Side-chain recognition between a minibinder and imidazolonepropionase

This site on imidazolonepropionase posed a mixed chemical problem: its strand edges offered backbone hydrogen bonds, while the surrounding helices and loops set nonpolar patches beside polar and charged groups. The starting 66-residue minibinder met it with two strands and two helices. All structures here were computed rather than measured, so every binding effect is a prediction.

Target sequence: MRNSGRTYLEIAQAGGGIWDTVTQTRKLSLDELAEKTTQNANRHLAQGVTTIEVKSGYGLSVEEELKMLRAIKKANNSTSADLISTCLAAHMKPRDFTGSNSEYLAEISEELFPLIQKEKLCNRIDAFVEKSAFSPDEIKSYFQKAKDLGFDITVHADQFTTGGSEIAIQFEAKSADHLEVSADLEIMQLAKSNVVAVALPGASLGLGCAFTPARKILDQGGALAIASDWNPGSAPMGDLIAQASILATFQKLSMAEVFAGITFRAAAALGLEDRGRLKVGFLADFCLFATSDLQEILYHQGSMKPVQVWKKGKRF

Starting binder: MISLAYGGIVADPDLQERLEKAKGEELRELFRELIEEDEEFWDRYDRQFEEFLRRYGPEYRRFRRR

Co-folded model of the target and the binder:
């Protein structure tokens, strides 16, 4: 159980948890990973979630990251949901790599990125930017290489230490995820940028730490999405609406701000401008709740489920 | 490690049967109705926010700049 005295111990525990998941994930075949991803995608689709970002980041070698990314591509062909893959090979330096952080990042960018492009496995590159993972200075050449190759950028930023949001802005990232420790300076700079701030309230609850300062981000004119966290080797995360309702309570978000955050702002965080609304030219993706009032959906904190889900104009 | 995006979210207590039964042009008409309702909702939200800025804008701008 986590306590309120989070410090370097909490940061070390985060790294240990990643490595434990790496060791378990590497044991699974491509087909096993694809099957688990398909099952979780269909579960989310049944709950009304029509577009799902799935990240690698538990392989942490060229070969094992390729396996994860290939599994996501295979799963995307097996589900009606749209799976958007993201390479998070820069999650941590694997404990079985003999070399520096910079040497690991160089190997990934030089060897993995071209293979991702050749096989068309993803268009998004992510990194965990922290003092205890990849520092802002260490990650710059990695993101520059990704940008030079035409990838979209996203950043795990400001979860435990600041600096990641500055990187997100510098590389014109589509999104910056977490932001639990962003201070007023970081919030102001994000709000002036095109970077979508992504709150992860389930991660805050699981770690016993502060929520993303979503109220301040929105008050400064920033864009906010709300997402959940999940990994392929464990039980799926809880209901996104439940997590969004909790965030809304603690961050004083309006109904419109919450629904924007789980629909078109969430799509924008993925670089998608054709969904999350019912609008001419958009995908006919939507779900139906049998109620007269959107606020009732939030009041029930996820226990009210959609009665229908539609994907690309077809009922699921 | 999953970002999740809903499509449109529709709240209507009586729409389920209409959507189940609609076909062809009837379904397209229903989609057009949903599009109009979506536009009205977000336009109303935008207008309410603009009215807030008009009424309280100097104070709101000062707060936001700080």
């Amino acid at each position: 159980m986590r306590n309120s005295g989070r410090t370097y111990l909490e940061i070390a525990q985060a790294g240990g948890g990643i490595w434990d998941t790496v060791t378990q994930t590497r044991k699974l075949s491509l087909d096993e990973l694809a099957e688990k991803t398909t099952q979780n995608a269909n579960r989310h689709l049944a709950q009304g979630v029509t577009t799902i970002e799935v990240k690698s980041g538990y392989g942490l070698s060229v070969e094992e990251e390729l396996k994860m990314l290939r599994a996501i591509k295979k799963a995307n062909n097996s589900t009606s949901a749209d799976l958007i893959s993201t390479c998070l090979a820069a999650h941590m330096k694997p404990r079985d790599f003999t070399g520096s952080n910079s040497e690991y990042l160089a190997e990934i960018s030089e060897e993995l990125f071209p293979l991702i492009q050749k096989e068309k496995l993803c268009n998004r590159i992510d990194a965990f930017v922290e003092k205890s993972a990849f520092s802002p200075d260490e990650i710059k050449s990695y993101f520059q290489k990704a940008k030079d190759l035409g990838f979209d950028i996203t950043v795990h930023a400001d979860q435990f230490t600041t600096g990641g949001s500055e990187i997100a802005i510098q590389f014109e990232a589509k999104s910056a995820d977490h932001l639990e420790v962003s201070a007023d300076l970081e919030i102001m700079q994000l709000a002036k940028s095109n970077v979508v701030a992504v709150a992860l309230p389930g991660a805050s609850l699981g770690l016993g730490c502060a929520f993303t300062p979503a109220r301040k981000i929105l008050d400064q004119g920033g864009a906010l999405a709300i997402a959940s966290d999940w990994n392929p080797g464990s039980a799926p995360m809880g209901d996104l609406i439940a997590q969004a309702s909790i965030l809304a309570t603690f961050q004083k978000l309006s109904m419109a701000e919450v629904f924007a955050g789980i629909t078109f702002r969430a799509a924008a965080a993925l670089g998608l401008e054709d969904r999350g609304r019912l609008k001419v030219g958009f995908l006919a993706d939507f779900c139906l709740f049998a109620t007269s009032d959107l606020q009732e959906i939030l009041y029930h904190q996820g226990s009210m489920k959609p009665v229908q889900v539609w994907k690309k104009g077809k009922r699921f | 490690m999953i970002s999740l995006a809903y499509g449109g979210i529709v709240a209507d207590p009586d729409l389920q049967e209409r959507l189940e039964k609609a076909k062809g042009e009837e379904l397209r008409e229903l989609f057009r109705e949903l599009i109009e309702e979506d536009e009205e909702f977000w336009d109303r939200y935008d207008r309410q926010f603009e009215e807030f800025l008009r009424r309280y804008g100097p104070e709101y701008r000062r707060f936001r700049r700080r």

Each variant was made from the running best, initially the starting binder, and compared with it. Edited positions always belong to the binder.

1. The edits were I to V at position 2, L to E at 4, Y to F at 6 and R to N at 66. I2 had touched target I52; L4, target H44, V49, I52 and L240; and Y6, a largely nonpolar target pocket including V49, L240, I241, I262 and C287. R66 had no lasting partner. The predicted effect was positive, and this variant became the running best. V2 met target W230, E4 hydrogen-bonded to the side chain and backbone of target S228, F6 kept the pocket contacts, and the N66 backbone bonded to target R265. The new hydrogen bonds may have helped, although no edit was tested alone.

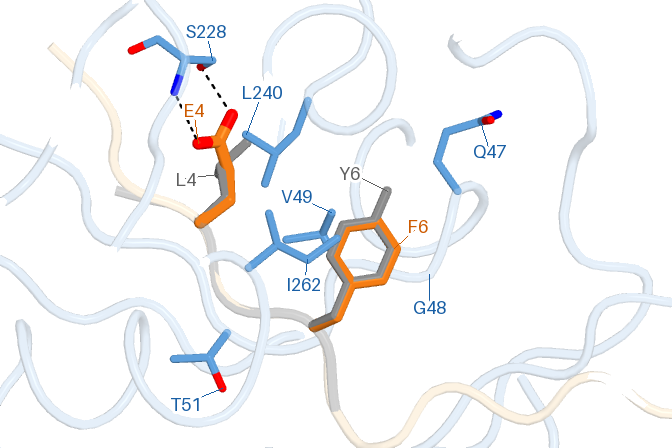
Y to F at position 6 and L to E at 4, with old side chains gray, new ones orange, and target residues including V49, S228 and I262 blue. Here and below, any dashes link polar atoms that lie close in one sampled model; the text goes by what most predictions agree on, which may be fewer bonds.

2. This variant combined E to M at position 4, A to Q at 5, P to Y at 13 and I to V at 35. E4 had bonded to target S228, A5 lay against target A266 and A267, P13 against target T291 and S292, and I35 against target L278 to V280. The predicted effect was strongly negative. M4 turned to target V198, A227 and L270, Q5 added a hydrogen bond to target T51, Y13 traded target T291 for A290, and V35 lost target V280. Losing the S228 bonds plausibly outweighed the gains.

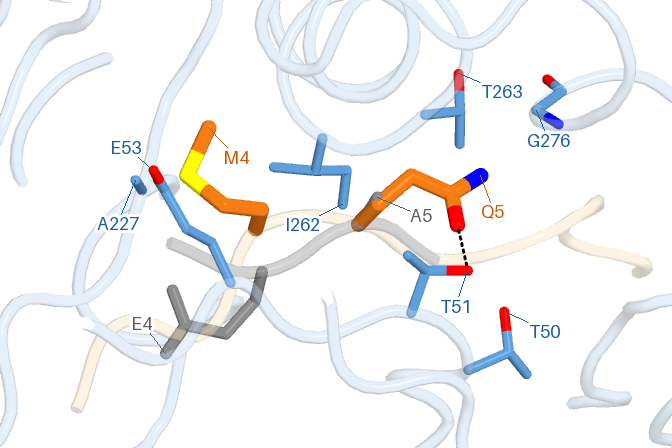
E to M at position 4 and A to Q at 5, with target T51, A227 and T263.

3. A to R at position 5 came with R to H at 62 and R to Q at 65. A5 had paired with the backbone of target T50 and T51, R62 had no regular partner, and R65 grazed target R265. A strongly negative predicted effect followed. The binder could not be placed reliably, but a long, charged side chain may have been hard to fit where alanine had sat.

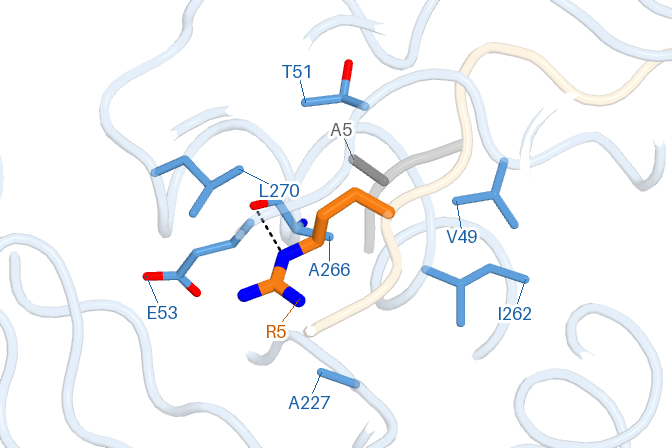
A to R at position 5, with target T51, A266 and L270.

4. The edits were E to I at position 4, F to R at 6, L to F at 19 and R to K at 64. E4 had bonded to target S228, F6 occupied the pocket, L19 touched target F286 and W310, and R64 bonded to target S193 and N194. Together they had a large negative predicted effect. I4 shifted to target A266 and L270, R6 bonded to the backbone of target Q47, F19 kept the same partners, and K64 lost the arginine's bonds. Charge in a nonpolar pocket and the missing hydrogen bonds were likely costs.

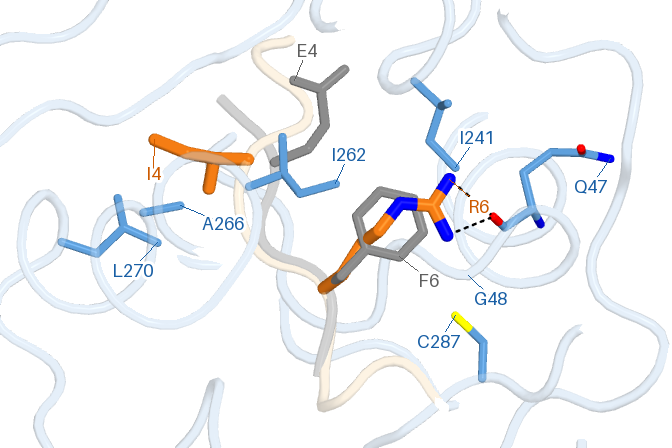
F to R at position 6 and E to I at 4, with target Q47, I262 and L270.

5. E to D at position 4, F to M at 6 and R to F at 64 replaced the partners of target S228, the pocket, and target S193 and N194, respectively. The predicted effect was negative. D4 preserved the S228 bonds, but M6 no longer reached target C287, and F64 only brushed target R215 and D219. Poorer pocket filling or the lost bonds at position 64 could have been responsible.

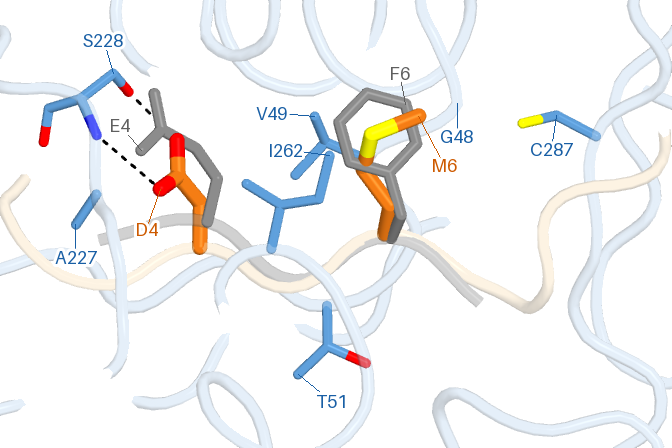
F to M at position 6 and E to D at 4, with target S228, I262 and C287.

6. This variant carried F to Y at position 6, D to Y at 38, Y to F at 45 and Y to W at 60. F6 had filled the pocket, while D38 formed a salt bridge with target R277 and bonded to the backbone of target L278. Y45 had touched target A256, and Y60 target D219. The predicted effect proved strongly negative. Y6 kept the pocket contacts, F45 added target E257, and W60 moved to target M188 and K192. Y38 exchanged the aspartate's polar links for a bond to the backbone of target G276, and binder W42 lost target R277, suggesting that disruption around this arginine mattered.

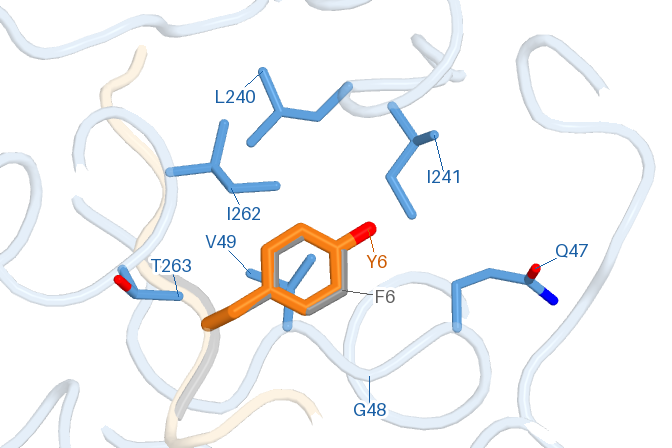
F to Y at position 6, with target V49, L240 and I262.

7. The edits were M to L at position 1, D to L at 38, Y to N at 60 and R to L at 64. The old residues had engaged, in order, target W230, R277 and L278, D219, and S193 and N194. The predicted effect was large and negative. No dependable bound arrangement emerged, leaving the cause uncertain, though leucines could not have supplied the polar side-chain bonds of D38 and R64.

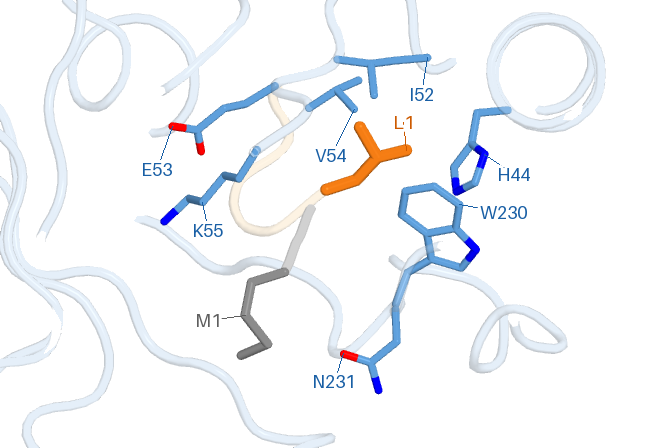
M to L at position 1, overlaid on the earlier design's pose, with target I52, K55 and W230.

8. S to F at position 3 and I to W at 9 accompanied D to Y at 38 and E to D at 39. S3 had hydrogen-bonded to target E53, and I9 nestled among target F259, I262, T263 and F289. D38 had paired with target R277, which E39 only skimmed. For this set, the predicted effect was strongly negative. The binder's placement was uncertain; large rings may have crowded its strands, compounding the removal of the charge at position 38.

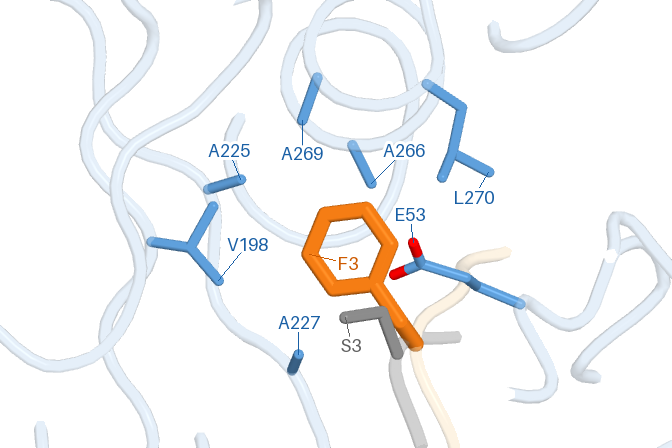
S to F at position 3, with target E53, V198 and A227.

9. The edits were V to I at position 2, F to A at 6 and D to S at 38. V2 had touched target W230, F6 the pocket, and D38 target R277 and L278. The predicted effect came out negative. I2 made only glancing contacts, A6 retained just its backbone bond to target I262, and S38 held target L278 without the salt bridge. An emptied pocket and a lost charge pair probably contributed, despite a new salt bridge between binder E20 and target R315.

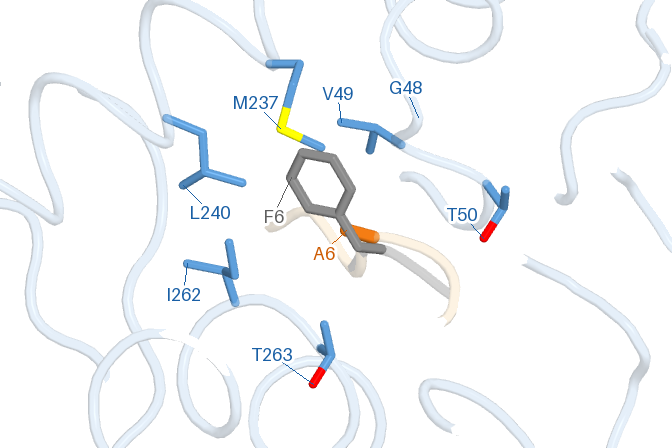
F to A at position 6, with target V49, L240 and I262.

10. This variant joined L to G at position 15, L to I at 19, D to I at 38 and R to I at 62. L15 had rested on target L288, L19 on target F286 and W310, and D38 on target R277 and L278; R62 lacked a stable contact. The predicted effect was strongly negative. The modeled complex was too uncertain to assign contacts. Glycine may have loosened the binder's first helix, and isoleucine could not have formed the salt bridge.

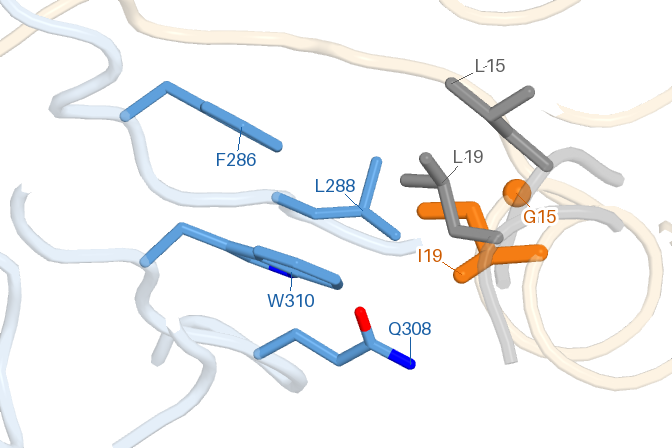
L to I at position 19 and L to G at 15, with target F286, L288 and W310.

11. The edits were G to L at position 7, R to L at 64 and N to G at 66. The backbones of G7 and N66 had bonded to target T50 and R265, respectively, and R64 to target S193 and N194. A large negative predicted effect resulted, with no trustworthy binding geometry. The short connection between the binder's strands may have depended on glycine's small size and flexibility.

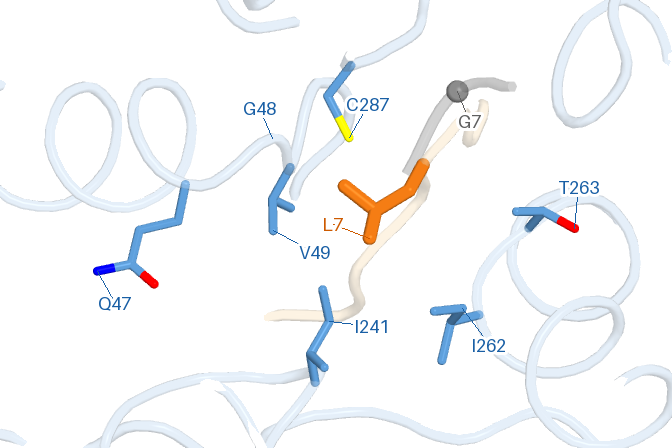
G to L at position 7, with target G48, V49 and C287.

12. A to V at position 5 came with Y to R at 56 and P to I at 58. A5 had touched target A266 and A267, whereas Y56 and P58 had no persistent partners. The predicted effect was positive, and all three edits entered the running best. V5 kept the backbone pairing and added side-chain contact with target T51, I58 met target Q220, and R56 grazed target D219. Binder M1, Y45 and F49 gained target H156, E257 and L218, respectively. Compact, strand-favoring valine may have fitted more snugly, but its share could not be separated from the others.

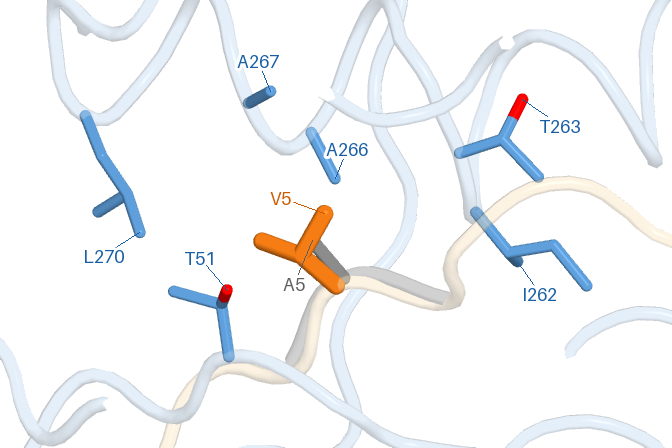
A to V at position 5, with target T51, A266 and A267.

13. The edits were E to K at position 4, L to A at 27, F to Y at 41 and L to F at 53. E4 had bonded to target S228. L27 had touched target W310; F41, target M255, A256 and L294; and L53, target D219 and G221. Against the new running best, the predicted effect was strongly negative. K4 left S228 for target L294, which Y41 now scarcely reached, while A27 and F53 had no consistent contacts. Charge reversal and weaker helix packing were both plausible causes.

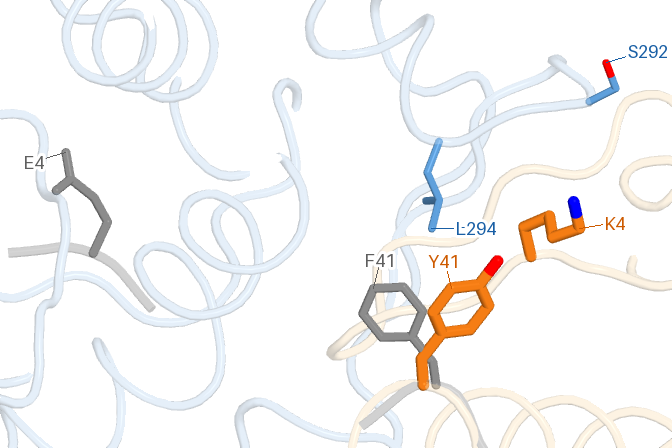
E to K at position 4 and F to Y at 41, with the old binder overlaid on the new pose beside target S292 and L294.

14. This variant combined M to L at position 1, V to I at 2, F to L at 6 and R to K at 61. M1 had touched target K55, H156 and D229, V2 target W230, and F6 the pocket; R61 bonded to target S193 and N194. The predicted effect was negative by a wide margin. L1 moved to target I52 and V54, I2 paired with the backbone of target E53 and D229, and K61 lost the arginine's bonds. L6 kept the ring's partners, so the cost may have lain in its shape, the rearranged strand tip or the lost bonds.

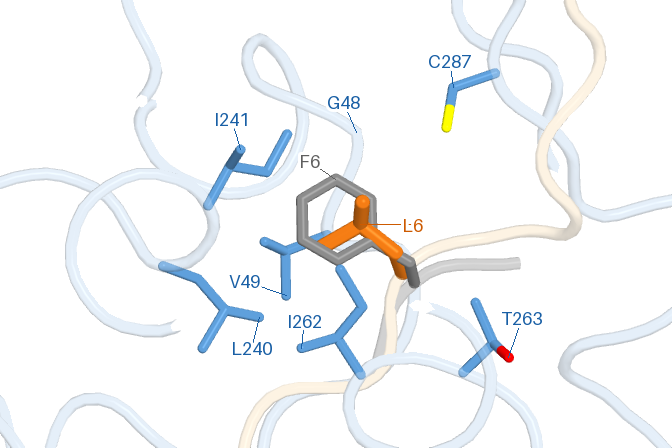
F to L at position 6, with target L240, I262 and C287.

15. The edits were G to D at position 7, D to E at 38, R to Y at 61 and R to G at 65. G7 had bonded to target T50, D38 to target R277 and L278, and R61 to target S193 and N194; R65 brushed target R265. Their predicted effect was strongly negative. D7 gained hydrogen bonds, including one to target T51, but lay near target D285. E38 lost the salt bridge despite keeping its charge, Y61 switched to target G221 and R265, and G65 skimmed target R277. Repulsion between carboxylates and an overlong acid at position 38 may have outweighed the added bonds.

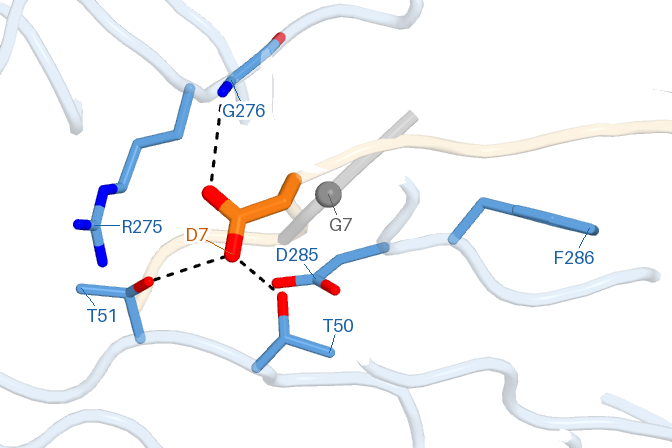
G to D at position 7, with target T50, T51 and D285.

16. F to I at position 6 accompanied V to Q at 10, L to F at 19 and F to L at 41. F6 had occupied the pocket, V10 touched target L288, L19 target F286 and W310, and F41 target M255, A256 and L294. The predicted effect was large and negative. I6 traded target C287 for T263, Q10 added target L278, and F19 kept the same partners. L41 lost its hold, while binder L27 and F31 lost target W310 and G313, respectively, suggesting a poorly seated second helix.

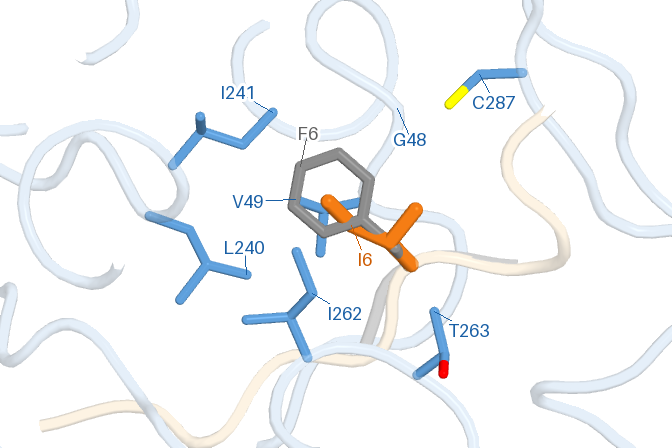
F to I at position 6, with target I262, T263 and C287.

Variant 12 was the best design overall and was predicted to improve on the start. It carried V2, E4, F6 and N66 from variant 1, together with its own V5, R56 and I58.

Final binder: MVSEVFGGIVADPDLQERLEKAKGEELRELFRELIEEDEEFWDRYDRQFEEFLRRRGIEYRRFRRN

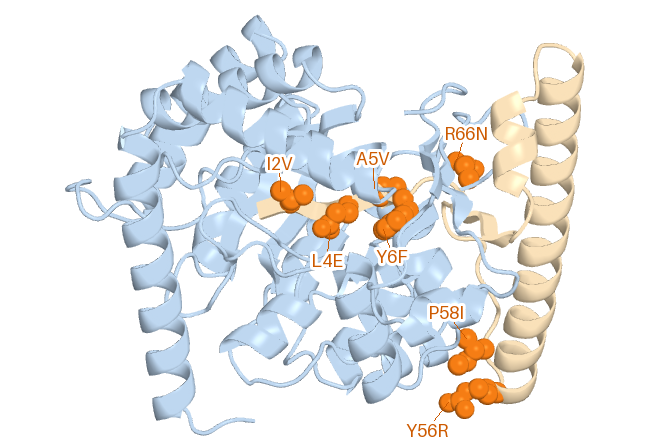
The final complex, with the target pale blue, the binder pale orange, and side chains that differ from the start as orange spheres.

The predictions favored a binder whose strands paired with the target backbone around T50 to E53 and D285 to T291. Along those strands, they favored serine at position 3 for target E53, glutamate at 4 for target S228, a compact nonpolar residue at 5, phenylalanine in the pocket at 6, glycine at 7, and branched nonpolar residues at 9 and 10. In the helices, nonpolar binder residues L15, L19, L27 and F31 covered target F286, L288 and W310, aromatic F41, W42 and Y45 gathered around target A256, and the short acid D38 paired with target R277. Near the binder's end, R61 supplied hydrogen bonds to target S193 and N194.

Because edits always came in groups, these preferences remain inferences. The predictions disfavored variants with bulky residues at positions 3, 5 or 9, positive charge at 4 or 6, or replacements for F6, G7, D38 or F41, even when the replacement looked chemically conservative.